Designing a nanobody against a bacterial DUF86 domain-containing protein

Target sequence: MSPSNVEITKHIFDEIEFILKQTSGIDFLTFSKDGVLQRAVIRSFEIIGEASKKLSVEFKSKYQAIPWKEMAGFRDVLIHDYFGVDIEIVWDIAENQIPKIEPQIKQLIDAEEGRSGQQERINY

Starting nanobody, numbered sequentially: QVQLQESGGGLVQPGGSLRLSCAASGDVSGILEMGWYRQSPGKQRELVATIIGDSITGHVYSVKGRFTISRENAKNAWYLQMNSLKPEDTGVYYCHALFDDGGDSWGQGTQVTVSS

Co-folded model of the target and the binder:
Amino acid sequence: MSPSNVEITKHIFDEIEFILKQTSGIDFLTFSKDGVLQRAVIRSFEIIGEASKKLSVEFKSKYQAIPWKEMAGFRDVLIHDYFGVDIEIVWDIAENQIPKIEPQIKQLIDAEEGRSGQQERINY
Amino acid sequence: QVQLQESGGGLVQPGGSLRLSCAASGDVSGILEMGWYRQSPGKQRELVATIIGDSITGHVYSVKGRFTISRENAKNAWYLQMNSLKPEDTGVYYCHALFDDGGDSWGQGTQVTVSS
């Protein structure tokens, strides 16, 4: 059974929250010396990229402000085979782009779940 | 086959600005990501900035806050705005495109020299 678009988006949100939590309160120098943290953050970007590719075109068109196309490219760009992963770019995206995406994804999830609950509870 | 051509390099004083352009010809529909790389004398080519799709950018630490990568889809062009230039920014700058099929393309490079 394939997950719904909302379920996929919640999975994306979980990975976004992980990135934000793990990079909060540290600087690039700390990140650059922690290979375990680097691998964990990179894995979350991979999951976001692959999950974004599974969302339907119709669903993505409802939320055009979200950079779905860019998110789908995270794995291919960040993990592209050269001499390893460019951790400065990973850090910069985690620090400066992911915080902008997070509230948009949360607002989407709230809207989809509110719509579903509203239909069932309407007008008691 | 996509061809990339850089322009906008030159000689500039420390603290000055330059805007590099990368024009693409051919079928650009498969470009997933565009990066700007630089090669300083005696060093390997290194990434300085990238743009994924149309809007998500990343910059390496040494250029963060000074360089801005951008894309102009109507012209099939990408830019690197370089402000507050330092002598250590001297090098040949290359644009690089990554395609959704795993292929890539390089431009020929444009020289940037920051010197008093």

All structures and binding effects here were computed, not measured.

Trial 1. Mutating G to N at position 53 (CDR2) and L to Q at position 98 (CDR3) weakened predicted affinity. N53 packed on target K69 and E70, which glycine had only grazed, and hydrogen-bonded to E70. Polar Q98, however, lost leucine's packing on target V77 and H80, and binder I56 left target I93. These losses may have outweighed the gain.

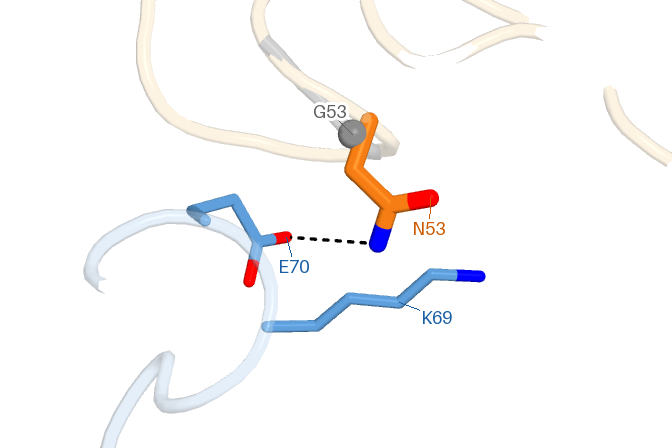
G to N at position 53 beside target K69 and E70, with the old side chain gray, the new one orange and target residues blue. Throughout, dashed lines are the polar contacts of just the one model drawn; a bond that most other predictions lack is treated as absent in the text.

Trial 2. Relative to the baseline, L to M at position 32 (CDR1) with T to F at position 57 (CDR2) seemed to strongly disfavor modelled binding. No reliable pose emerged. L32 had packed on target D76, and T57 had hydrogen-bonded to target Q97 through backbone and side chain. Phenylalanine lacks threonine's hydroxyl, one possible cause.

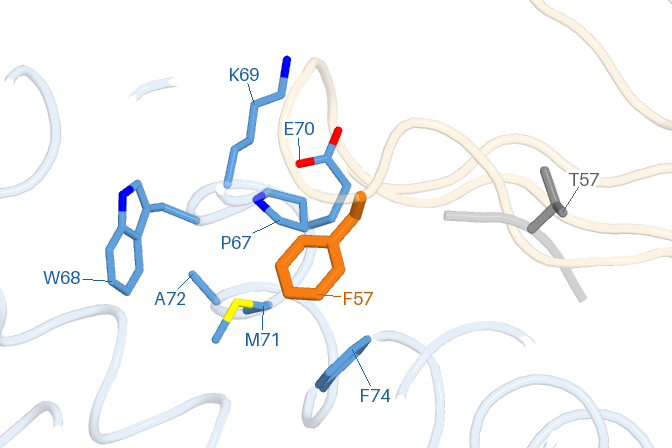
T to F at position 57, laid onto the baseline pose near target P67, E70 and F74.

Trial 3. L to F at position 32 with L to E at position 98 was expected to weaken the complex greatly. The variant could not be placed confidently. Glutamate put a charge where leucine had packed on target V77 and H80, though the ring near target D76 may also have interfered.

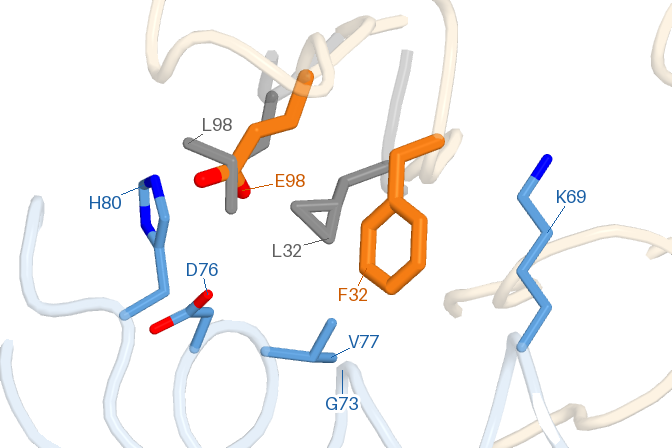
L to F at position 32 and L to E at position 98, with target D76, V77 and H80.

Trial 4. With I to F at positions 52 and 56, both in CDR2, predicted affinity increased. F52 kept isoleucine's contacts with target E70, G73, F74 and V77. F56 kept target P67, E70, F74, I93 and Q97 and added M71 and I101, suggesting that a ring filled this largely nonpolar patch better. Binder K64 also gained a salt bridge to target E95. This became the baseline.

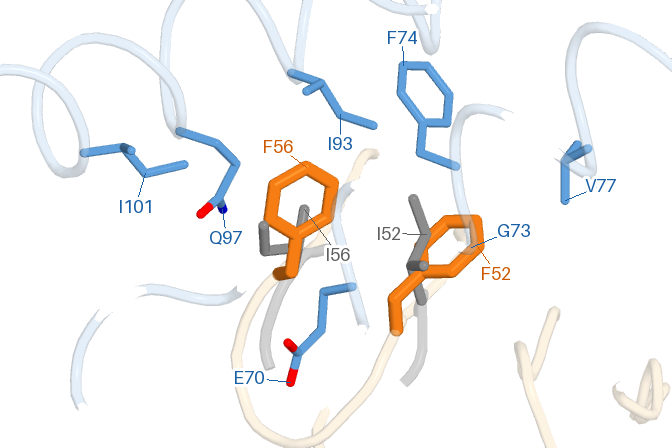
I to F at positions 52 and 56, with target F74, V77, I93 and I101.

Trial 5. Mutating F to L at position 52 and S to N at position 55 (CDR2) sharply weakened predicted affinity. F52 had lain against target E70, G73, F74 and V77, and the S55 backbone had bonded to target Q97. With no dependable pose, the contacts offered no explanation.

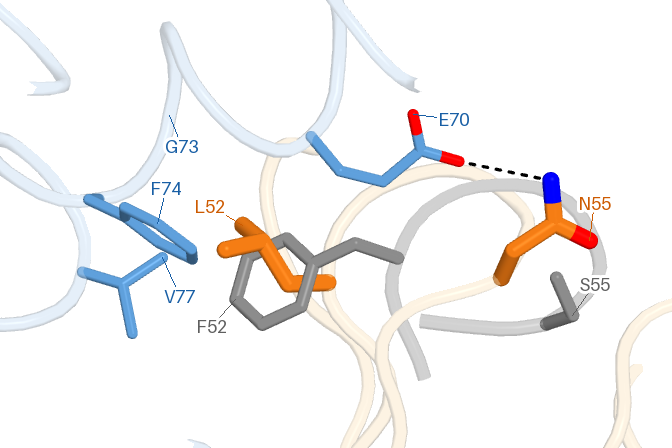
F to L at position 52 and S to N at position 55, with target E70, F74 and V77.

Trial 6. D to R at position 54 with H to N at position 59, both in CDR2, appeared to strongly disfavor the modelled complex. Its pose was uncertain. D54 had only brushed target E70, and the H59 backbone had bonded to target D92. Arginine may have been repelled by nearby target K69.

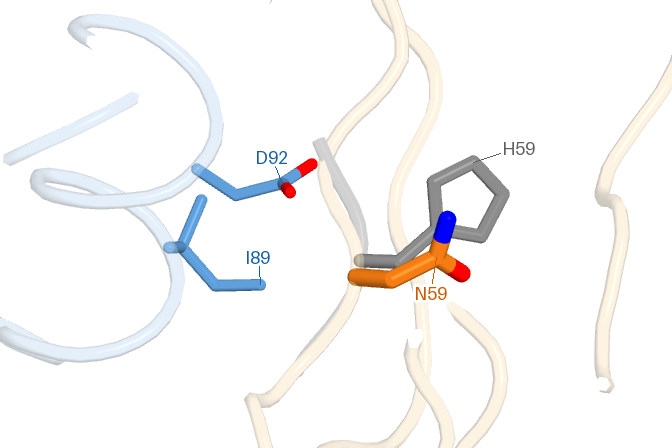
H to N at position 59, with target I89 and D92.

Trial 7. E to M at position 33 (CDR1), T to L at position 50 (CDR2) and F to L at position 52 were expected to strengthen the complex. M33 packed on target V77, whereas glutamate had held no steady contact. L50 stayed on target I89, and L52 kept target E70, G73 and F74 but released V77. Binder Y37 and H96 gained contacts with target F83. Nonpolar side chains at 33 and 50 plausibly suited this hydrophobic surface. All three mutations entered the baseline.

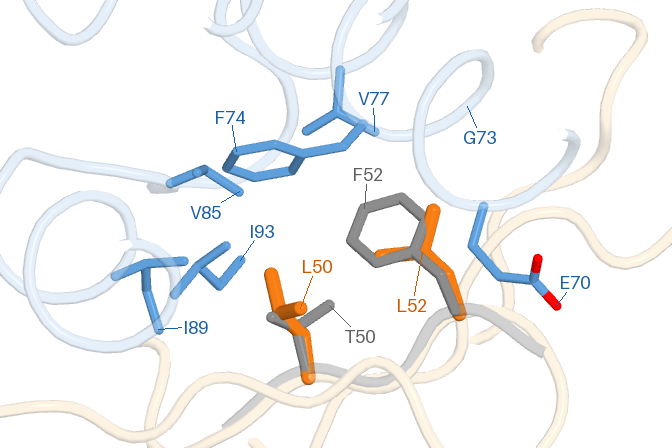
T to L at position 50 and F to L at position 52, with target F74, V77 and I89.

Trial 8. With L to K at position 32 and S to N at position 55, predicted affinity rose. K32 kept leucine's packing on target G73 and added a salt bridge to D76, while N55 retained the backbone bond to target Q97. In CDR3, D100 gained a salt bridge to target K69 and D104 a hydrogen bond to target Y82. Charge pairing was a likely contributor, and both mutations were carried forward. The baseline now held both mutations from trial 5, showing that their effect depended on context.

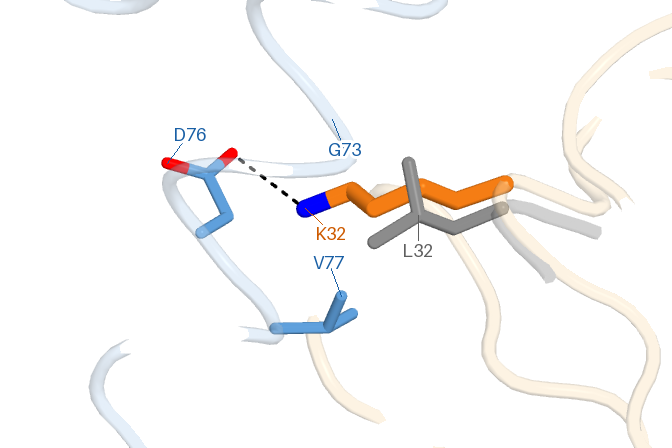
L to K at position 32, with target G73, D76 and V77.

Trial 9. Mutating L to M at position 50 and L to F at position 52 left predicted affinity about the same. M50 added target V85 to its I89 contact and F52 regained target V77, but binder L47 lost V85. The hydrophobic packing seemed mostly redistributed, and the baseline stayed.

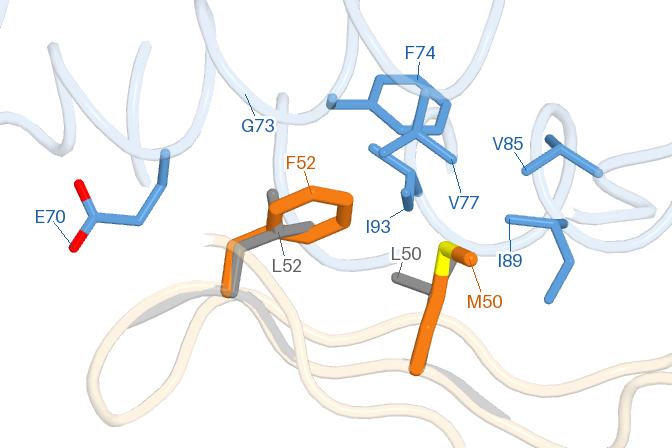
L to M at position 50 and L to F at position 52, with target V77, V85 and I89.

Trial 10. Against the baseline, K to S at position 32 with D to R at position 104 seemed to disfavor modelled binding. Short, neutral S32 lost the salt bridge to target D76 and scarcely reached G73, probably at a cost. R104 still packed on target Y82 but moved its hydrogen bond to the target H80 backbone. Binder F56 also lost target F74.

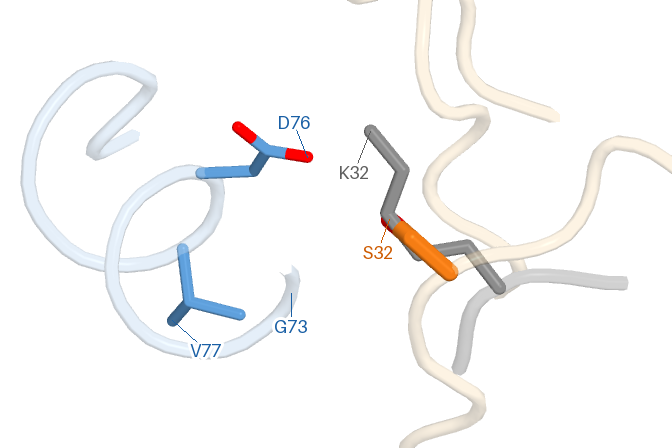
K to S at position 32, with target G73 and D76.

Trial 11. G to N at position 53, G to M at position 58 and H to I at position 59, all in CDR2, were expected to weaken the complex severely. No trustworthy pose resulted. G53 had skimmed target E70, G58 had lain near target I89, D92 and I93, and the H59 backbone had bonded to D92. Replacing the glycines may have crowded or strained the loop.

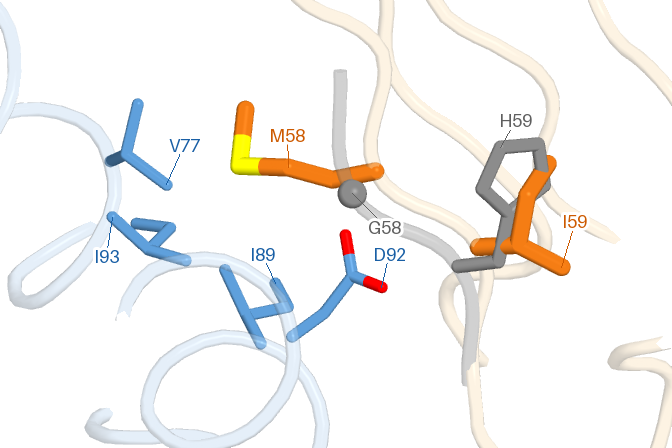
G to M at position 58 and H to I at position 59, with target I89, D92 and I93.

Trial 12. With K to L at position 32, F to I at position 56 and G to D at position 103 (CDR3), predicted affinity fell steeply. L32 kept target G73 but could not pair with D76. I56 kept target P67, E70 and Q97 but lost F74, I93 and I101. Neither residue at 103 made steady contact, so the first two mutations were the likelier causes.

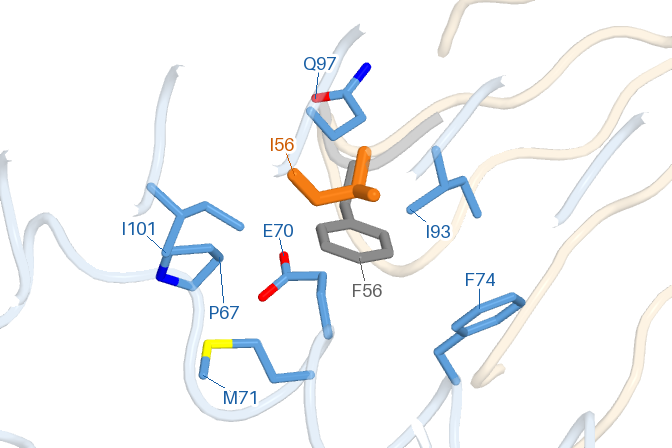
F to I at position 56, with target F74, I93 and I101.

Trial 13. Mutating G to N at position 58, D to K at position 100 and D to E at position 104 greatly weakened predicted affinity. The pose was unresolved. Lysine put a like charge where D100 had paired with target K69, a plausible penalty. Changing G58 near target I89, or lengthening the side chain that bonded to target Y82, may also have mattered.

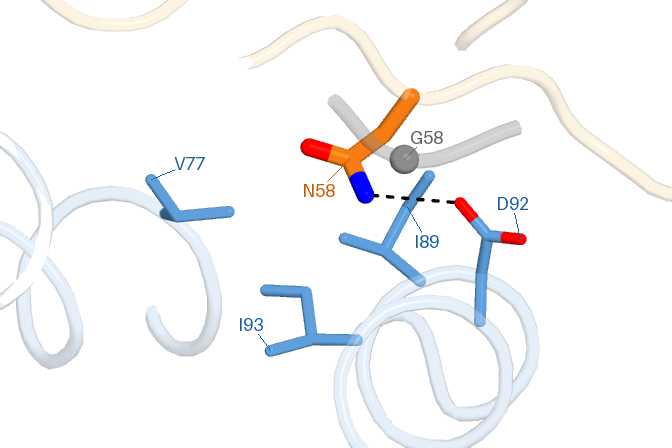
G to N at position 58, with target I89, D92 and I93.

Trial 14. M to G at position 33 with D to L at position 100 appeared to disfavor the modelled complex. Neither new residue held a steady contact. Glycine had no side chain to cover target V77, and leucine had no charge to pair with target K69. Either loss could have been responsible.

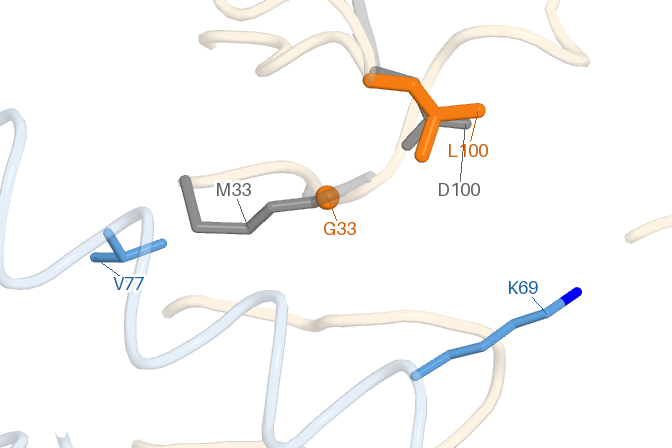
M to G at position 33 and D to L at position 100, with target K69 and V77.

Trial 15. K to L at position 32 with F to I at position 56 was expected to weaken the complex greatly. L32 packed on target K69 and G73 without the D76 salt bridge, and I56 again missed target F74, I93 and I101. The drop in trial 12 therefore had not required D103, though these two mutations remained unseparated.

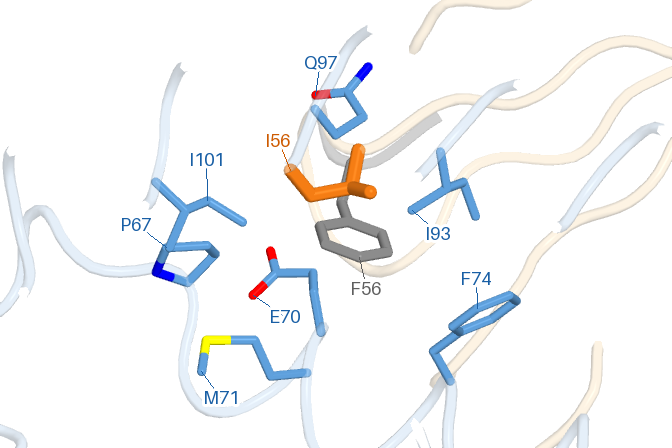
F to I at position 56, with target P67, F74, I93 and I101.

Trial 16. With F to N at position 56 and H to Y at position 96 (CDR3), predicted affinity decreased sharply. No convincing pose was found. Small, polar asparagine was probably a poor substitute for the ring against target F74, I93 and I101, although tyrosine may also have disturbed the packing of H96 on target F83.

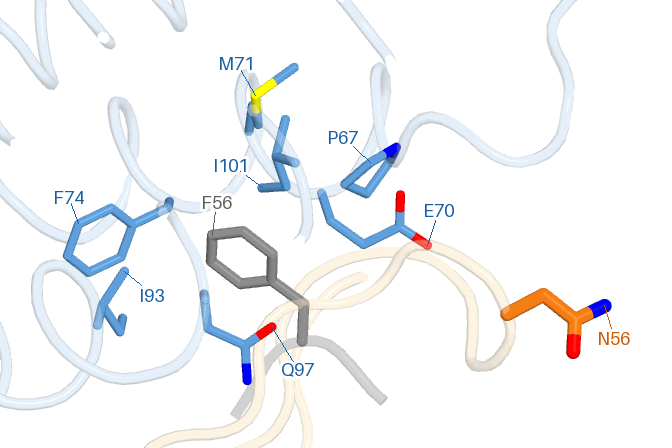
F to N at position 56, laid onto the baseline pose near target F74, I93 and I101.

The best design was the baseline from trial 8, with a confident modelled interface and far better predicted binding than the start. It carried K32, M33, L50, L52, N55 and F56.

Final sequence: QVQLQESGGGLVQPGGSLRLSCAASGDVSGIKMMGWYRQSPGKQRELVALILGDNFTGHVYSVKGRFTISRENAKNAWYLQMNSLKPEDTGVYYCHALFDDGGDSWGQGTQVTVSS

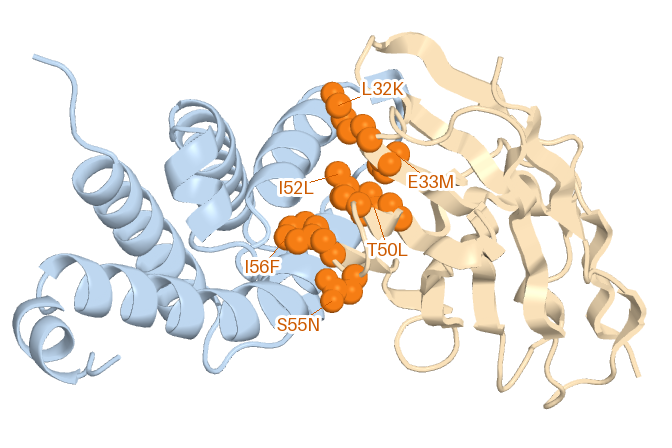
The final complex, with the target pale blue, the binder pale orange and side chains that differ from the start as orange spheres.

The predictions favored a binder with hydrophobic packing supported by matched charges, although mutations were always tested in groups. They favored an aromatic ring at binder position 56 against target F74, I93 and I101, and nonpolar side chains at 33, 50 and 52 against target V77, I89 and F74, respectively. Leucine and methionine at 50, paired with leucine and phenylalanine at 52, fared alike. The favored charge pairs were binder K32 with target D76 and binder D100 with target K69. The interface also rested on hydrogen bonds from binder N55 and T57 to target Q97, H59 to target D92 and D104 to target Y82, and on framework packing around target I89. The predictions argued against smaller or polar residues at 56, polar residues at 98, removing either charge pair, and replacing the glycines at 53 and 58.